# Mutating a nanobody against a DUF3887 protein

The target is a DUF3887 domain-containing protein from Gammaproteobacteria.

Target sequence: MNGNNDHRADYFGCYGQTTEDALGQLLWVVEQALMAHESGDYQALRAVITDSLAGKITPAGFQRAHETLAPELGRQVSKRLLGALNRGGNPRLLFVARYEGAQDDILISVTFSNHTYPPLIDELWIE

Starting nanobody, numbered sequentially along the chain: EVQLVESGGGLVQPGGSLRLSCAASGFTISSYKMSWVRQAPGKGLEWIGRIRSDGSTRYNPSLKSLVTISRDNSKNTLYLQMNSLRAEDTATYYCARFKLRYMIGSDDTYDYWGQGTTVTVSS

Computed backbone of the complex, before any changes:
Amino acid sequence: MNGNNDHRADYFGCYGQTTEDALGQLLWVVEQALMAHESGDYQALRAVITDSLAGKITPAGFQRAHETLAPELGRQVSKRLLGALNRGGNPRLLFVARYEGAQDDILISVTFSNHTYPPLIDELWIE
Amino acid sequence: EVQLVESGGGLVQPGGSLRLSCAASGFTISSYKMSWVRQAPGKGLEWIGRIRSDGSTRYNPSLKSLVTISRDNSKNTLYLQMNSLRAEDTATYYCARFKLRYMIGSDDTYDYWGQGTTVTVSS
């Protein structure tokens, strides 16, 4: 788990030669997903998630979440990468985020499918 | 077993005030983030606000001046104070408990709901 001193890991193989290169591509996908959630843009989210995740985050469910639950957090104020994990060959990124609606730090966990190019999100959790 | 039971609904005149209660059992209410949500007849769910375990509150901007959420930990009870009630506030009001962890963008964020209490605002 090392963001600055890259060692080639198999779970980053299709995204770049170093952890830093791979992270650049993966971070862009994370930003698109988080922006889609904030704006209520399901199609933008759908473009960056796997079919498996789309089965859990349907258009109707996403719209209800955006209208009833998204205001609970408010706007994201900041986000910082904590690290990257190997989860069964899939990259998992962990972030600490701050939101307008929470005094506590918020953990965001994003797991990608290693068998897709461009990279697609397979898990997207908040706690 | 976890249960949430709302009470305090009823008929109220426009401009009136009402306090709803949500009695929790089977868990400690201050350990969870809790919401109030309402559903007007024939409409979808509308989030009212929530209280976090640390006591901080956040409200739907359209309702912010009219509602206050509070909690009495000794009674394991959540409250919703509503003021200056209008006909459009007629709804069934629910309390709900957040899951400790949930997927961003999913509406599957609550694990327990109360049965609801009905508020009717009418002349």

Every structure and binding effect here is computed rather than measured.

## Step 1: Met103Gln

We begin with Met103Gln in the nanobody's CDR3, where methionine rests against target Lys56 and Trp125. Computed binding is essentially unaltered. Glutamine touches target Leu53, Ile57 and Trp125 and hydrogen-bonds to the Leu124 backbone, apparently an even trade. The starting design remains the parent sequence, our best so far and the basis for the next step.

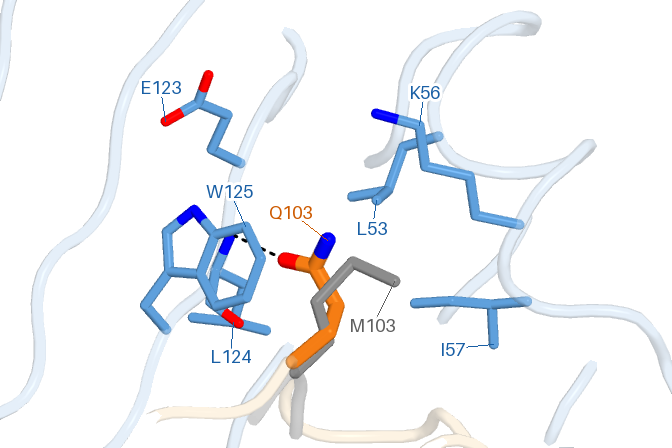
Met103Gln, with the old side chain gray, the new one orange, and target residues including Lys56 and Trp125 blue. These views use one predicted model apiece and draw its polar contacts as dashes; some don't hold up in repeat predictions, and the text doesn't count them.

## Step 2: Leu100Phe

Leu100Phe enlarges a CDR3 residue that only grazes target Ile126 and Glu127. This mutation is likely a wash, so we keep leucine. The ring stays just as peripheral, which may explain the tolerance, although some contacts shift elsewhere.

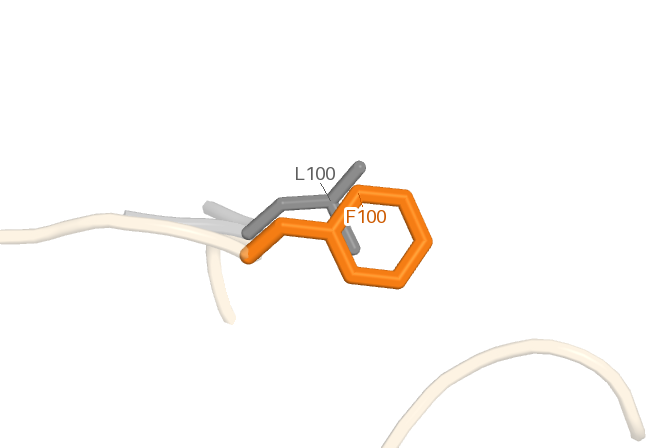
Leu100Phe, with no target residue near enough to draw.

## Step 3: Asp107Thr

Asp107Thr replaces a CDR3 aspartate that lies against target Gly61 and forms a salt bridge with Arg64. The variant shows poorer predicted binding. It cannot be placed reliably on the target, but a neutral threonine would forfeit the salt bridge, a plausible cost.

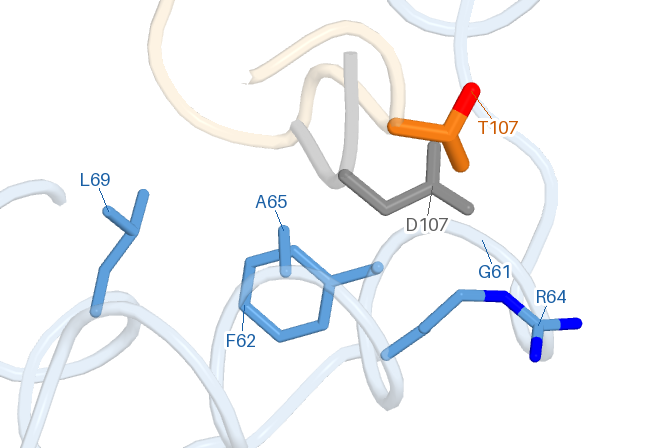
Asp107Thr beside target Gly61, Arg64 and Ala65.

## Step 4: Arg58Lys

In CDR2, Arg58 hydrogen-bonds to the target's Pro71 backbone and touches Glu72 and Gly101. In the Arg58Lys variant, modelled recognition of the target is poorer. Lysine only skims target Pro71 and Glu72, and nanobody Arg52 loses its salt bridge to that glutamate. Positive charge alone seems insufficient without arginine's reach and hydrogen-bonding geometry.

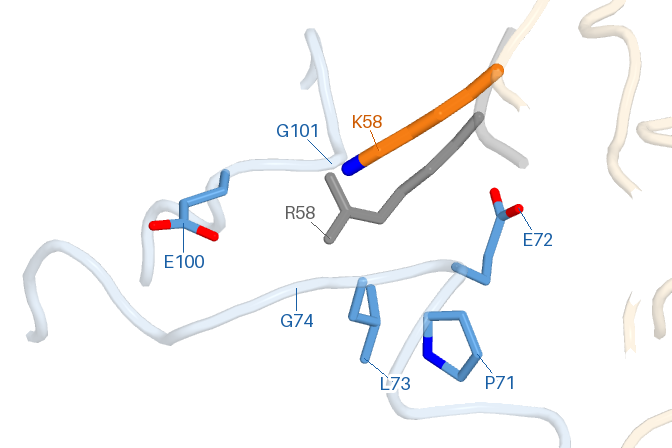
Arg58Lys near target Pro71, Glu72 and Gly101.

## Step 5: Asp54Gly

Asp54Gly removes a CDR2 carboxylate sitting close to target Asp104. Predicted recognition improves over the parent sequence, and we carry Gly54 forward. Glycine makes no lasting contact, so the benefit probably comes from relieving repulsion between two negative charges.

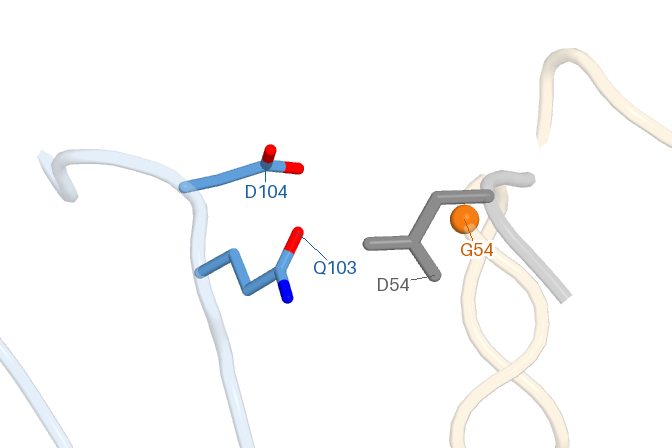
Asp54Gly with target Gln103 and Asp104.

## Step 6: Lys33Thr/Met103Gln

Lys33Thr/Met103Gln changes a CDR1 lysine salt-bridged to target Glu72, along with the methionine touching target Lys56, Ile57 and Trp125. For this pair, computed binding is weaker.

Thr33 hardly reaches target Glu72, and nanobody Trp47 loses its packing there, while Gln103 hydrogen-bonds to target Trp125. Since Met103Gln is neutral in step 1, we can suspect the missing salt bridge, though Lys33Thr is not tested alone.

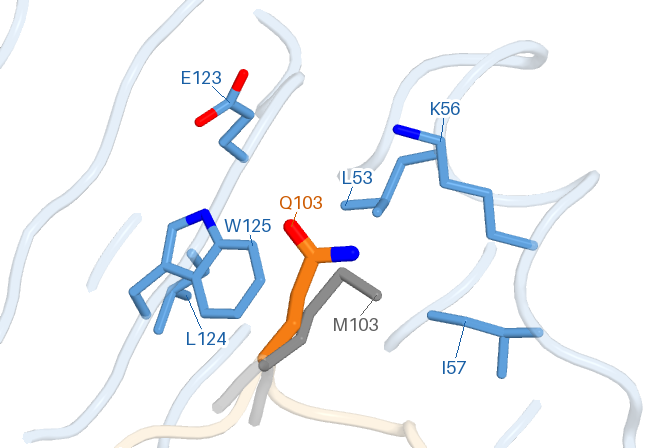
Met103Gln among target Leu53, Lys56, Ile57 and Trp125.

## Step 7: Leu100Asp/Ile104Thr

Leu100Asp/Ile104Thr makes two CDR3 positions polar. Leu100 lies at the interface's edge, whereas Ile104 nestles against target His37, Leu124 and Ile126 and pairs its backbone with that of Leu124. The combination is likely a large setback. No dependable bound structure emerges. Lost hydrophobic packing could be responsible, but this step cannot separate the mutations.

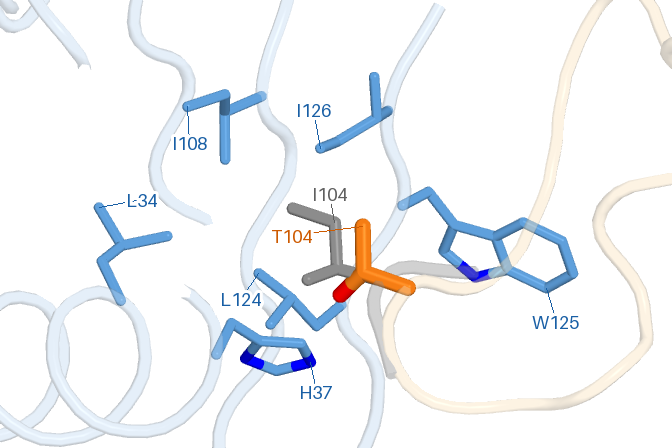
Ile104Thr with target Leu34, His37, Leu124 and Ile126.

## Step 8: Asp107Glu

Asp107Glu lengthens the CDR3 acid that touches target Gly61, Arg64 and Ala65. The variant shows poorer binding in the prediction. Glutamate keeps the salt bridge to target Arg64 but loses the packing against that helix, suggesting that aspartate's short length matters alongside its charge.

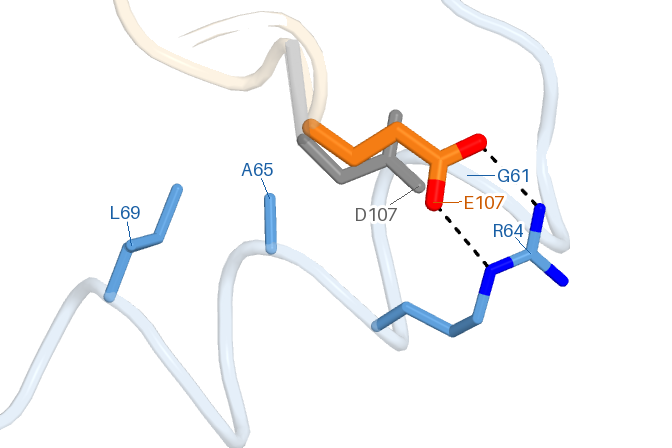
Asp107Glu alongside target Gly61, Arg64 and Ala65.

## Step 9: Tyr102Ile

Tyr102, in CDR3, leans on target Leu69 and Ile126 and shares a backbone hydrogen bond with the latter. In the Tyr102Ile variant, predicted recognition is far better. Ile102 joins Gly54 in the parent sequence.

Isoleucine keeps the same partners, but the surroundings shift. Nanobody Ser35 gains a hydrogen bond to target Glu72, and framework Leu45 meets target Arg64 and Glu67, while losses include nanobody Arg50's salt bridge to target Glu72. Perhaps the smaller side chain fits this aliphatic patch better and lets the nanobody settle differently.

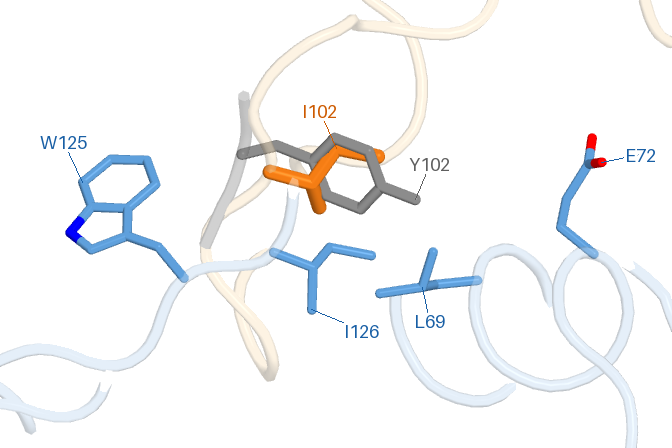
Tyr102Ile with target Leu69, Glu72 and Ile126.

## Step 10: Arg101Gly

Arg101Gly removes a CDR3 side chain that lies along target Trp125 and forms a salt bridge with Glu127. Modelled recognition is far poorer than in the parent sequence. The variant's placement is uncertain, but glycine can supply neither interaction and may also loosen the loop.

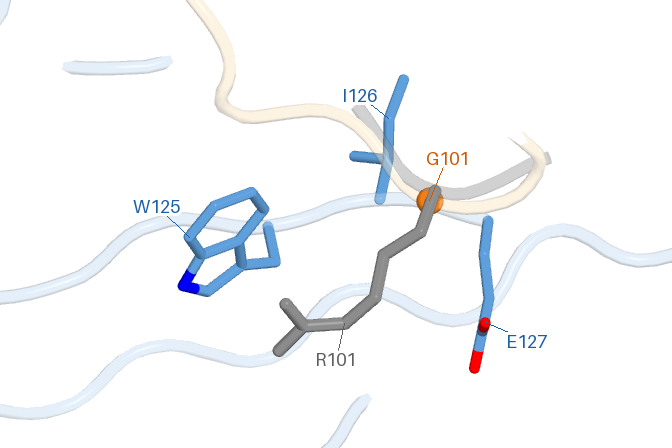
Arg101Gly beside target Trp125, Ile126 and Glu127.

## Step 11: Arg52Asn

Arg52Asn shortens a CDR2 residue that hydrogen-bonds to target Gln103 and pairs with the charge of Asp104. Computed binding is about the same, so arginine stays. Asparagine has no stable partner, but nanobody Arg50 regains its salt bridge to target Glu72, which may compensate.

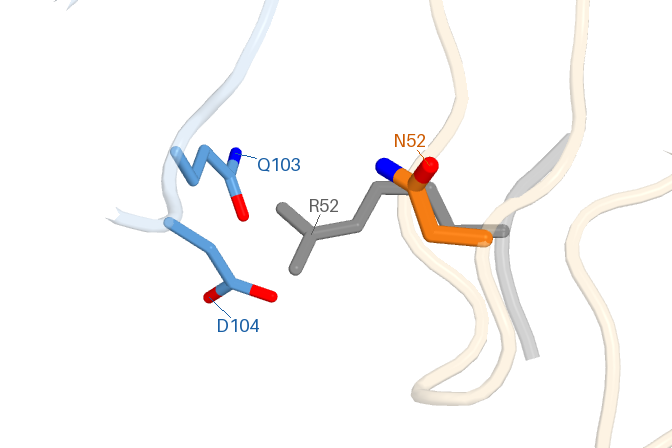
Arg52Asn near target Gln103 and Asp104.

## Step 12: Arg58Tyr/Asp107Lys

Arg58Tyr/Asp107Lys replaces the arginine bonded to the target backbone at Pro71 and Glu72, and the aspartate paired with target Arg64. This is likely a major setback. We have no trustworthy structure, but lysine could repel target Arg64, and tyrosine may miss the backbone bonds. Their separate costs are unknown.

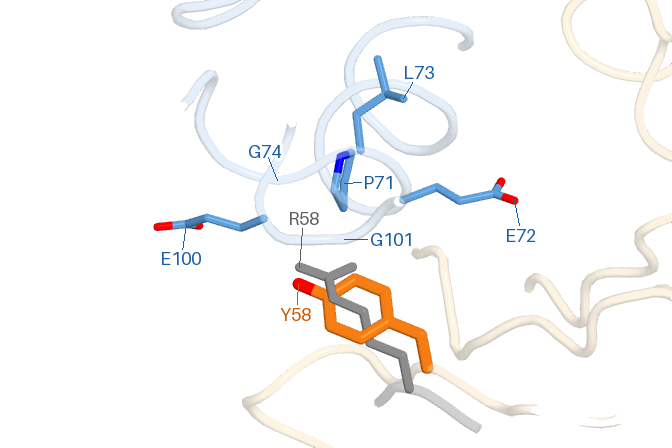
Arg58Tyr with target Pro71, Glu72 and Gly101.

## Step 13: Leu100Gly

Leu100Gly strips away the CDR3 side chain that just brushes target Ile126 and Glu127. The variant shows much poorer predicted binding. Glycine remains peripheral, yet among other shifts, nanobody Ser35 and Trp47 lose hydrogen bonds to target Glu72. Because phenylalanine is tolerated here, we might infer that bulk supports the loop's shape.

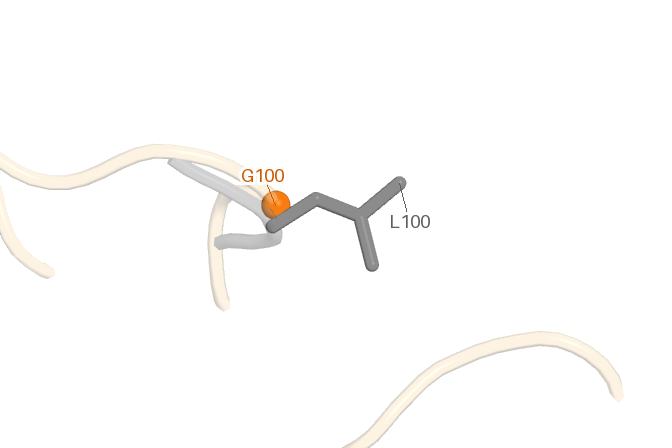
Leu100Gly, with no target residue within drawing distance.

## Step 14: Ile104Thr

Now Ile104Thr comes alone, at the CDR3 contact with target His37, Leu124 and Ile126. Modelled recognition is far poorer. Threonine retains those partners and the backbone bond, and even adds a hydrogen bond to target His37. That bond probably cannot repay burying a hydroxyl and losing nonpolar surface.

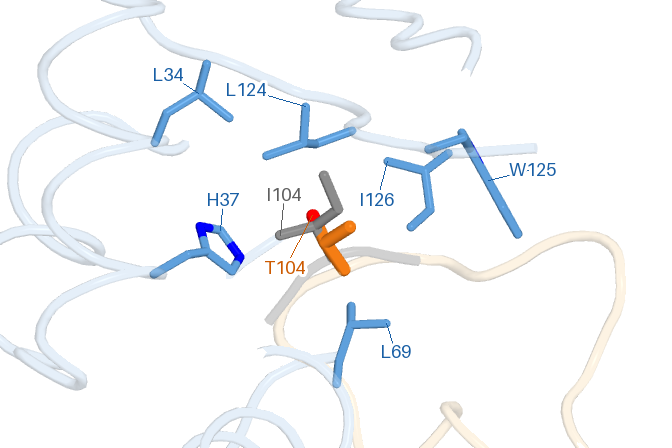
Ile104Thr among target His37, Leu124 and Ile126.

## Step 15: Tyr110Trp

Tyr110Trp enlarges a CDR3 ring that touches target Thr68 and hydrogen-bonds to Glu72. Predicted recognition falls far below that of the parent sequence. Tryptophan finds no persistent contact, and framework Leu45 loses its hold on target Arg64 and Glu67. The larger ring, lacking tyrosine's hydroxyl, presumably fits poorly.

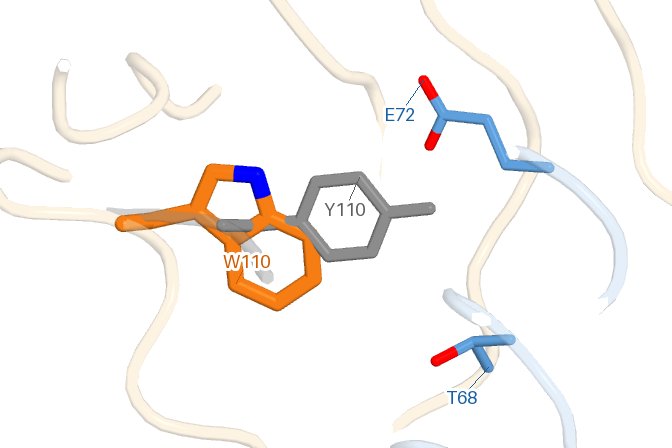
Tyr110Trp beside target Thr68 and Glu72.

## Step 16: Met103Glu/Asp107Arg

Met103Glu/Asp107Arg puts an acid where methionine touches target Leu53, Lys56 and Trp125, and reverses the charge facing target Arg64. Computed binding is much weaker. The bound arrangement is unresolved, but repulsion between arginines and a partly buried glutamate could each contribute.

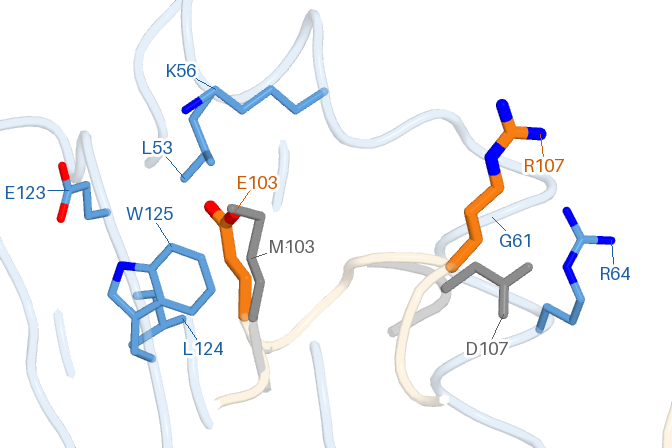
Met103Glu/Asp107Arg with target Leu53, Lys56, Arg64 and Trp125.

## Step 17: Asp108Ile

Asp108Ile replaces a CDR3 acid that makes only glancing contact with target Trp125. The mutation is likely a large setback. Isoleucine does not engage the target, and the contacts do not explain the loss. Aspartate may help shape the loop.

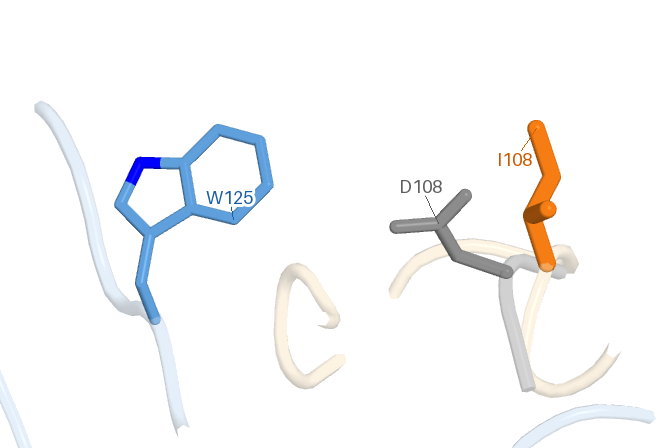
Asp108Ile near target Trp125.

## Step 18: Lys99Asn/Met103Gln

Lys99Asn/Met103Gln changes a CDR3 lysine with no regular target partner, and the methionine against target Leu53, Lys56 and Trp125. The variant shows better predicted binding, and both mutations enter the parent sequence.

Asn99 also lacks a target partner, while Gln103 keeps target Leu53 and Trp125, so the contacts leave the gain unexplained. Step 1 hints that Lys99Asn matters, but its parent sequence differs, so the credit stays with the pair.

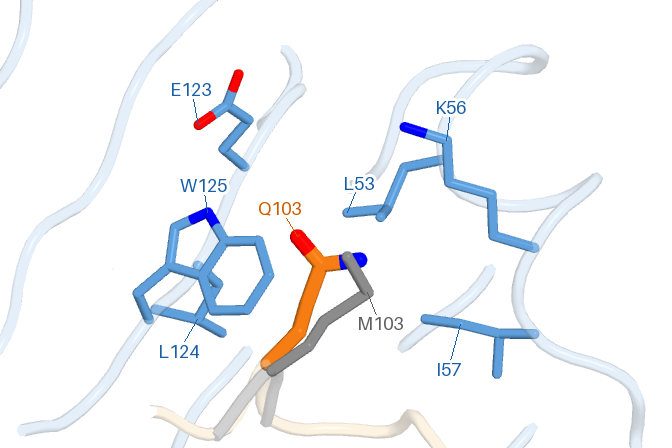
Met103Gln beside target Leu53, Lys56 and Trp125.

## Asp54Gly/Lys99Asn/Tyr102Ile/Met103Gln

Our best design carries these four mutations. In the predictions it ranks far above the starting nanobody, and its interface is modelled with confidence.

Final sequence: EVQLVESGGGLVQPGGSLRLSCAASGFTISSYKMSWVRQAPGKGLEWIGRIRSGGSTRYNPSLKSLVTISRDNSKNTLYLQMNSLRAEDTATYYCARFNLRIQIGSDDTYDYWGQGTTVTVSS

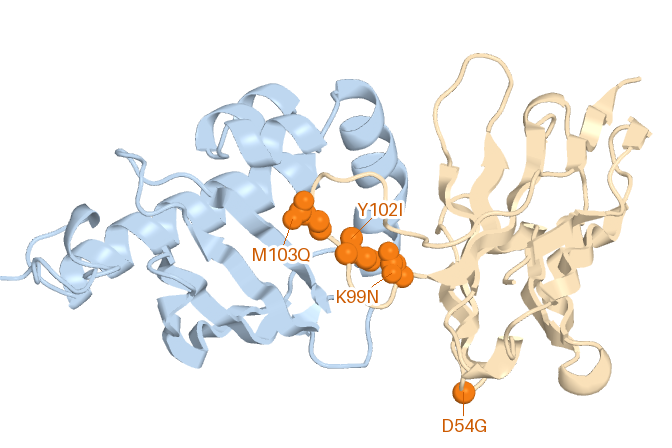
The whole final complex, with the target pale blue, the nanobody pale orange, and side chains that differ from the start as orange spheres.

## What this target wants from a binder

The predictions favor a CDR3 that pairs its backbone with the target strand at Leu124 and Ile126, with isoleucines at nanobody positions 102 and 104 covering the neighboring nonpolar surface. They favor Arg101 against target Trp125 and Glu127, a short acid, Asp107, against target Arg64, and Tyr110 against target Thr68 and Glu72. Nanobody position 103 accepts methionine or glutamine, with Gln103 accompanying Asn99 in the best design.

Outside CDR3, they favor Arg58 reaching the target backbone around Pro71, probably Lys33 beside target Glu72, and glycine over an acid at position 54, near target Asp104.

They disfavor threonine at nanobody position 104, glycine at 101, tryptophan at 110, and a longer, neutral or probably positive residue at 107. Even positions with little target contact call for care: the predictions prefer a bulky residue at 100 and aspartate over isoleucine at 108.